# Nanobody variants against a Methanocrinis GyrI-like protein

The target is a GyrI-like domain-containing protein from Methanocrinis.

Target sequence: MSQYEIKIKNVPALRVASLWGKGLPFAVTVPEAYEELAAWMAKKSIPLPSGSPMGLALYYDDPASVPPEEVRFKVAMPVAAETPE

Starting nanobody, numbered sequentially along the chain: QVQLVESGGGSVQPGGSLRLSCVVSGYTSDIVTPGWFRQVPGKGLEWVSGIETDGGDKYYADSVKGRFTISQDNAKNTVYLQMNSLKPEDTAMYYCAAFYAVEDRFIAQFYWGKGTQVTVSS

Backbone model:
């Protein structure tokens, strides 16, 4: 471990709404997944986040190892702590 | 802190043109996928266009393809959306958005600005 400084911190839990997505190119599929997540939140009357950063994307597959149409990722947006599951 | 500031919105008649700009500031060494979204009041969020910084490949939603052109100037940390042949249905708040990598390539943070209003009407 050459360049890293490791720290342990207490951080607040982040409650998120999230959605699985798949496929390349990410410049299209990730924004489209956010579009769908936002539509679901609007339908449920869950407000979109107003702060920055607005959300996260998590990539689960190596694009070089998986067929392009099967590459998995997840998109997430923060929601209020009291938001129902 | 990363900030995205949109400008260039306004009112135009159908068939008109506008050019939106988005200046990225703050900690911005690795913008991964800049792009544009829009939102009509009372409707959901719609993706409009994106551009890959690595290869310069450009992507458009079908509803704007052929009419809108995305571009970027990396020296100015600026992304542009040229909007031609505007229609009333293009009326929306337009948001510039970007993902950038945090730690490794497996996590990206999503940021967007406060938006710029585009209104197309007679």
């Amino acid at each position: 471990m050459s360049q890293y400084e490791i720290k342990i911190k207490n951080v607040p839990a982040l409650r998120v709404a999230s959605l699985w997505g798949k496929g390349l190119p990410f410049a299209v599929t990730v924004p489209e997944a956010y579009e769908e997540l936002a539509a679901w939140m609007a339908k449920k009357s869950i407000p979109l986040p107003s702060g920055s950063p607005m959300g996260l994307a998590l990539y689960y597959d190596d694009p070089a190892s998986v067929p392009p149409e099967e590459v998995r990722f997840k998109v997430a947006m923060p929601v209020a702590a009291e938001t129902p599951e | 802190q990363v900030q995205l500031v949109e400008s260039g919105g306004g009112s135009v008649q159908p068939g008109g043109s506008l050019r939106l700009s988005c200046v990225v500031s703050g900690y911005t060494s690795d913008i991964v996928t800049p792009g544009w979204f829009r939102q009509v009041p009372g409707k959901g969020l719609e993706w409009v266009s994106g551009i890959e910084t690595d290869g310069g490949d450009k992507y458009y939603a079908d509803s704007v393809k052929g009419r809108f052109t995305i571009s970027q100037d990396n020296a100015k940390n600026t992304v542009y959306l040229q909007m031609n042949s505007l229609k009333p249905e293009d009326t929306a708040m337009y948001y510039c958005a970007a993902f950038y990598a945090v730690e490794d390539r497996f996590i990206a943070q999503f940021y967007w600005g406060k938006g710029t209003q585009v209104t197309v009407s007679s």

All structures and binding effects here come from prediction, so they are plausible estimates rather than measurements.

## Variant 1

F106I+A108L, in the binder's CDR3, decreased predicted affinity. Originally, F106 and A108 paired their backbones with target Y59 and A57, and A108 also rested against target Y59. The variant could not be placed reliably, perhaps because leucine crowded this strand pairing. The starting design remained the running best.

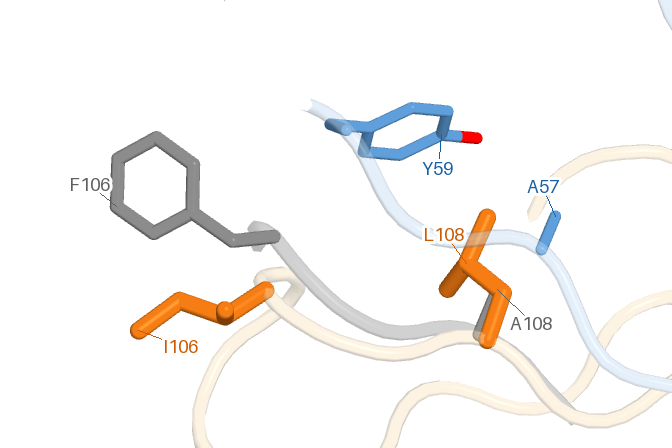
A108L and F106I beside target A57 and Y59, with old side chains gray, new ones orange and target residues blue. Throughout, dashed lines are the polar contacts of just the one model drawn; the text follows the consensus of the predictions, so the two can differ.

## Variant 2

With Y59D+F106H+I107T+A108G, predicted affinity fell sharply. The binder's Y59, in CDR2, had covered target P25, A27 and V28, while residues 106–108 ran alongside target A57 and Y59. No dependable binding mode emerged. Aspartate on a nonpolar patch and flexible glycine in a paired strand were both plausible liabilities.

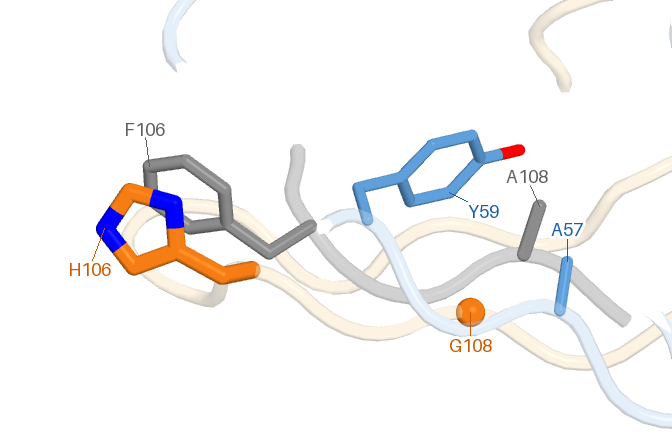
A108G and F106H beside target A57 and Y59.

## Variant 3

Predicted affinity rose with F106N+A108S. Both binder positions retained their backbone hydrogen bonds, and S108 added a hydrogen bond to target Y59 while still lying against it. A small hydroxyl-bearing side chain probably suited this spot, although its effect was not separated from that of N106. This became the running best.

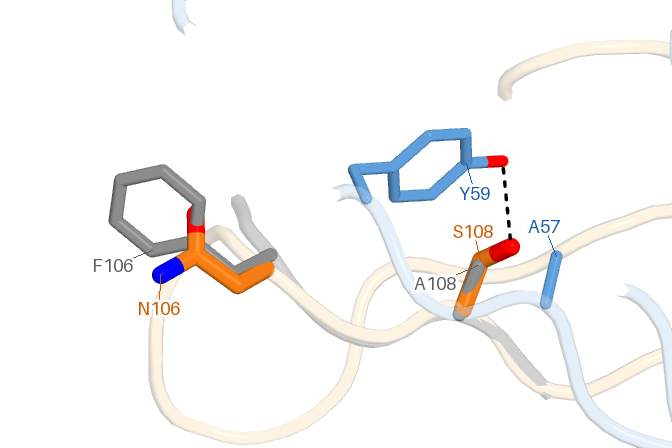
A108S and F106N beside target A57 and Y59.

## Variant 4

Y59V+I107W produced a large decrease in predicted affinity. Binder Y59 had spanned target P25, A27 and V28, and I107 had leaned on target L58. The new arrangement was too uncertain to interpret, but valine may have been too short for the first job, or tryptophan too bulky for the second.

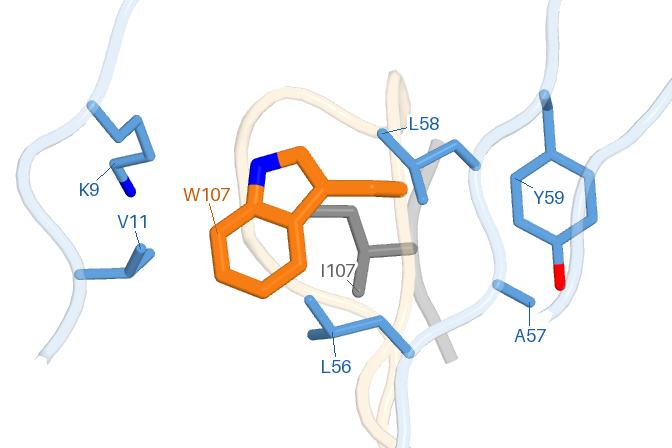
I107W near target K9, V11 and L56–Y59.

## Variant 5

F99I+Y111K, both in CDR3, left predicted affinity about the same. Binder residue 99 kept target V30 and exchanged Y34 for P31, while residue 111 shifted from target S52 and P53 to M54. Binder W112 gained target P49, but Q109 lost target P53 and F110 lost its backbone bond to target M54. Neither replaced ring seemed essential. Variant 3 remained the running best.

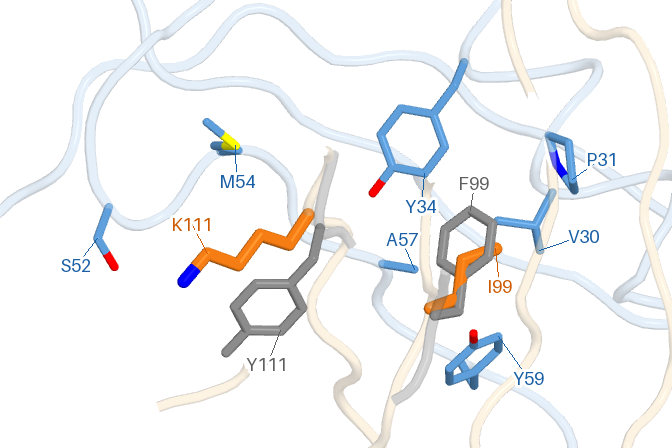
F99I and Y111K with target residues including V30, P31, Y34, S52 and M54.

## Variant 6

Predicted affinity fell steeply with Y59R+S108N, and the complex could not be modelled with confidence. Arginine put a charge where the binder's tyrosine had met nonpolar P25, A27 and V28 of the target. Asparagine enlarged a residue fitted closely against target Y59. Either could have disturbed binding.

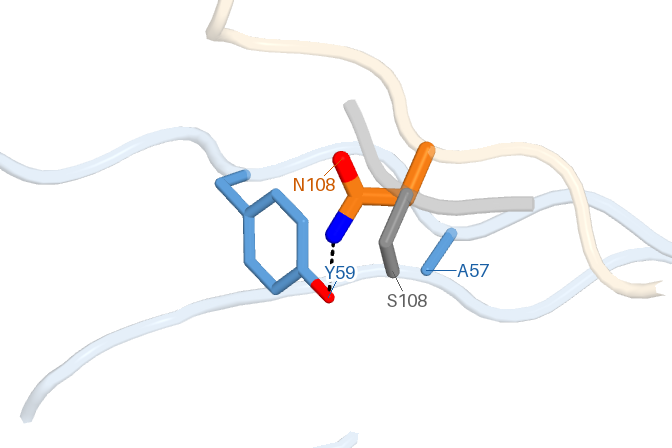
S108N beside target A57 and Y59.

## Variant 7

Y59F+F110H decreased predicted affinity. Binder F59 preserved all the tyrosine's contacts. In CDR3, H110 retained the backbone bonds to target M54 and G55, hydrogen-bonded to Y34, and traded packing on M54 for L56 and A57. Binder E52 also gained a bond to the target A27 backbone, and W112 reached target Y34.

These gains did not explain the decrease. Partly burying a polar histidine may have been costly, though the missing hydroxyl at binder position 59 could also have mattered.

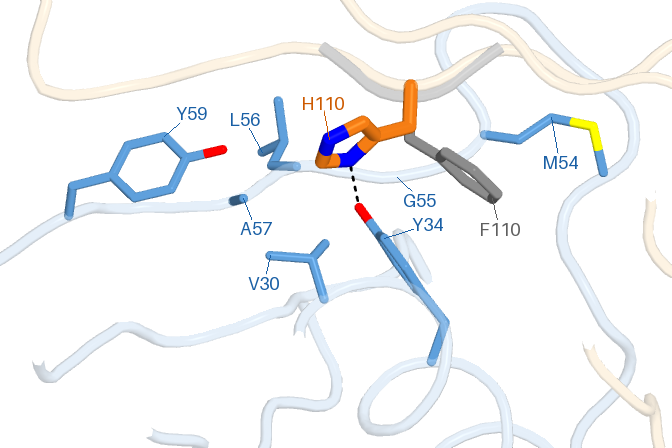
F110H among target residues including Y34, M54, G55, L56 and A57.

## Variant 8

Y59V+S108I brought a large fall in predicted affinity, leaving no trustworthy placement of the binder. It removed both the ring over target P25, A27 and V28 and the serine hydroxyl beside target Y59. The two β-branched replacements presumably filled those roles poorly.

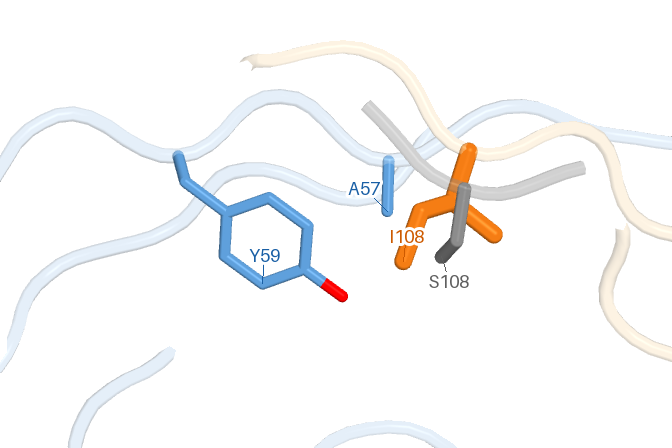
S108I beside target A57 and Y59.

## Variant 9

With T33P+R105Y+N106R+I107L, predicted affinity decreased. In CDR1, proline gave up the threonine's contact with target A27. Binder residue 105 still only grazed target Y59, R106 maintained the backbone bond to it, and L107 touched target L56 as well as L58. The lost CDR1 contact or proline's backbone constraint may have been responsible, but neither was tested separately.

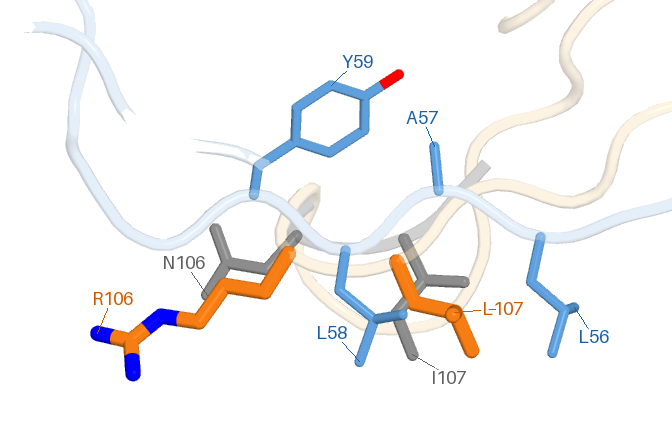
I107L and N106R along target L56–Y59.

## Variant 10

Predicted affinity was essentially unchanged by E52L+R105K. In CDR2, leucine sat against target A27 as glutamate had. K105 lost the arginine's marginal contact with target Y59, and a backbone hydrogen bond between binder W47 and target E35 disappeared. These interactions apparently mattered little, and neither change was kept.

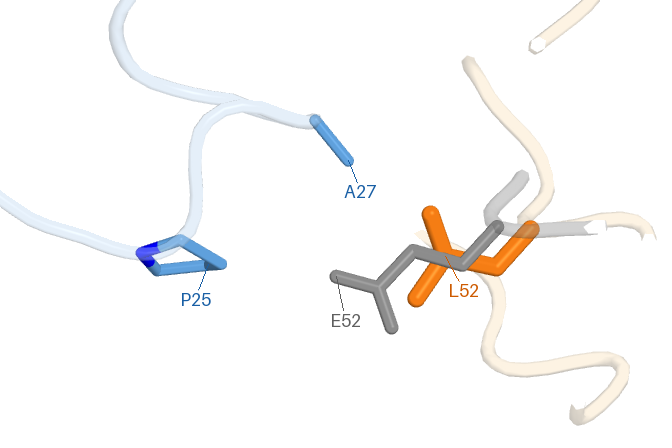
E52L beside target P25 and A27.

## Variant 11

E52R alone also left predicted affinity about level. Arginine only brushed target A27, where glutamate had made firmer contact. Acidic, nonpolar and basic residues had now fared similarly, suggesting that binder position 52 was peripheral. Variant 3 stayed the running best.

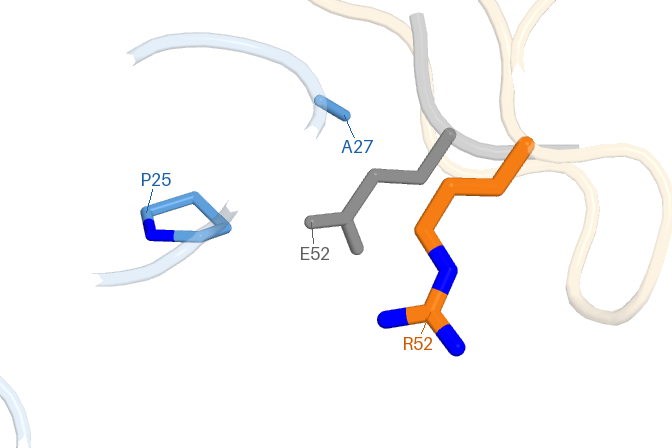
E52R beside target P25 and A27.

## Variant 12

Y59K+F110S caused predicted affinity to fall markedly, with no credible docking arrangement. Lysine replaced the binder's ring over target P25, A27 and V28. Serine removed most of the side chain that had lain against target Y34, M54 and G55. Hydrophobic packing was probably weakened at both sites.

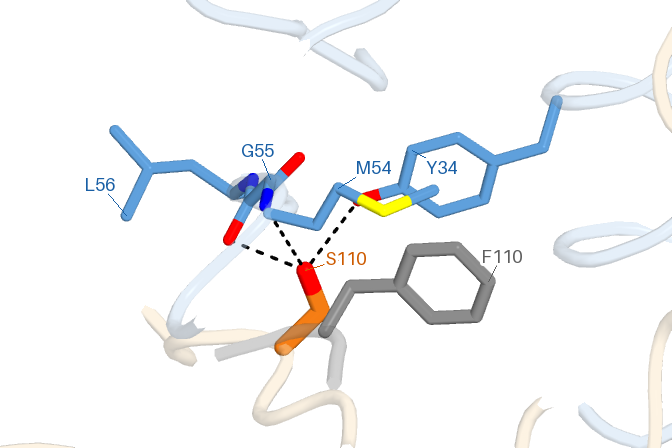
F110S near target Y34, M54, G55 and L56.

## Variant 13

On its own, S108I decreased predicted affinity. Isoleucine kept the backbone bond to target A57 and touched both A57 and Y59, but lost the hydrogen bond to target Y59. The extra packing apparently could not compensate. The decrease was smaller than in variant 8, implicating the binder's Y59V in that larger loss.

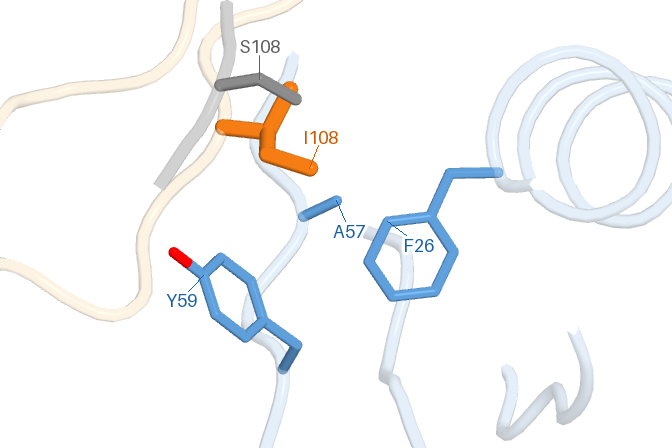
S108I near target F26, A57 and Y59.

## Variant 14

D54R+D57N+F99L+F110M increased predicted affinity. Binder positions 54 and 57, in CDR2, made no persistent target contact before or after. L99 retained target V30 but released Y34. M110 kept target Y34, G55 and both backbone bonds, while ceasing to pack against M54. Binder N106 additionally settled against target Y59.

The contacts offered no clear explanation. Flexible methionine may have fitted better, or the binder's more positive charge may have suited an acidic target. All four changes entered the running best.

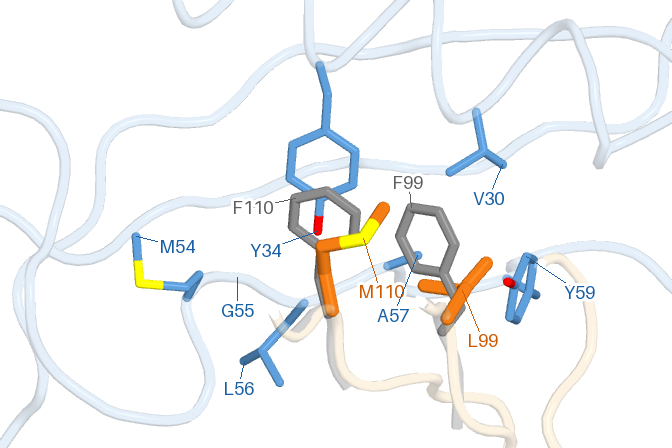
F110M and F99L with target residues including V30, Y34, M54 and G55.

## Variant 15

Predicted affinity rose with Q109V. Like glutamine, valine contacted target P53 and L56, but its nonpolar, strand-favoring side chain probably suited them better. Binder F37 and M110 gained contact with target M54, and W112 bonded to the target G51 backbone. The binder's W47 bond to target E35 was lost, as was packing of M110 on target G55 and Y111 on target S52. This became the running best.

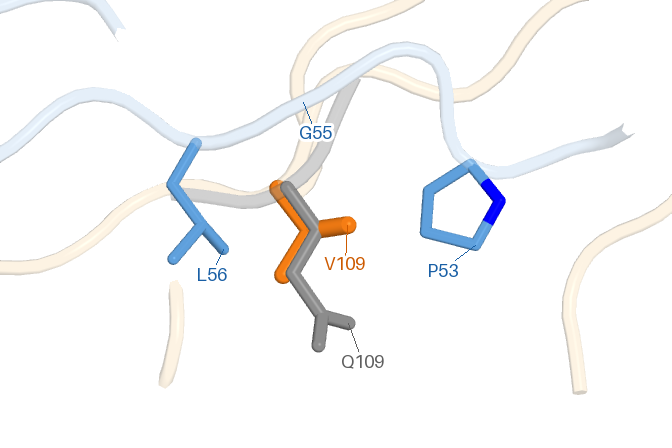
Q109V beside target P53, G55 and L56.

## Variant 16

K58T+Y100F+N106S+V109L decreased predicted affinity. Binder positions 58 and 100 stayed without steady target contacts. S106 gained a hydrogen bond to target K9 and kept its backbone bond to target Y59, but no longer packed against it. L109 still touched target P53 and L56.

The contacts lost in variant 15 returned, and binder E46 moved away from like-charged target E35. However, the F37 contact with target M54 and the W112 bond to target G51 disappeared. Leucine may have undone the fit that valine allowed, though the other changes could have contributed.

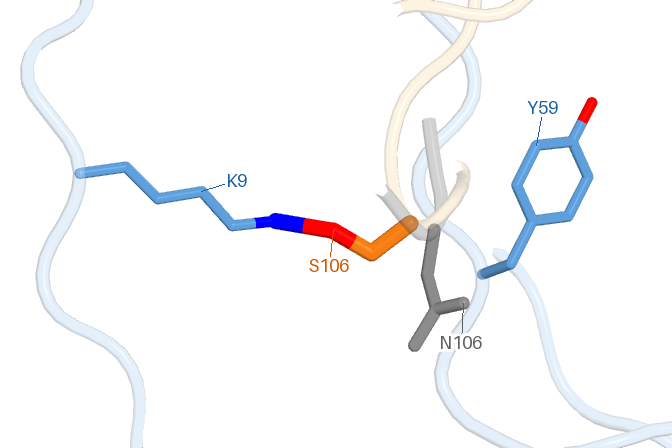
N106S beside target K9 and Y59.

## The final design

Variant 15 was the best overall, carrying D54R+D57N+F99L+F106N+A108S+Q109V+F110M. Its predicted affinity was far above that of the starting design, and the modelled interface was moderately confident.

Final sequence: QVQLVESGGGSVQPGGSLRLSCVVSGYTSDIVTPGWFRQVPGKGLEWVSGIETRGGNKYYADSVKGRFTISQDNAKNTVYLQMNSLKPEDTAMYYCAALYAVEDRNISVMYWGKGTQVTVSS

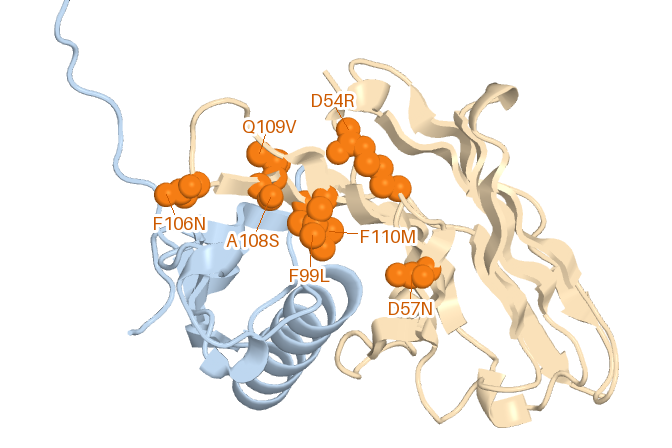
The final complex, with the target pale blue, the binder pale orange and side chains that differ from the start shown as orange spheres.

## What this target wants

The predictions favored a CDR3 whose backbone pairs with the target's M54–Y59 strand through binder positions 106, 108 and 110. Along it, they preferred small, hydrogen-bonding serine at 108 and compact, nonpolar valine at 109. Position 110 did best with a sizeable hydrophobic residue, such as methionine, against target Y34. Asparagine served at 106, while positions 52 and 99 appeared tolerant.

They also favored keeping binder Y59 over target P25, A27 and V28. Framework residues F37, L45, W47 and W112, never varied, supplied hydrophobic contacts around target P31, A38, L48 and M54.

The predictions argued against short or charged residues at binder position 59, bulky ones at 108 and polar ones at 110. Of these, only isoleucine at 108 was tested alone, so the other warnings rest on combined changes.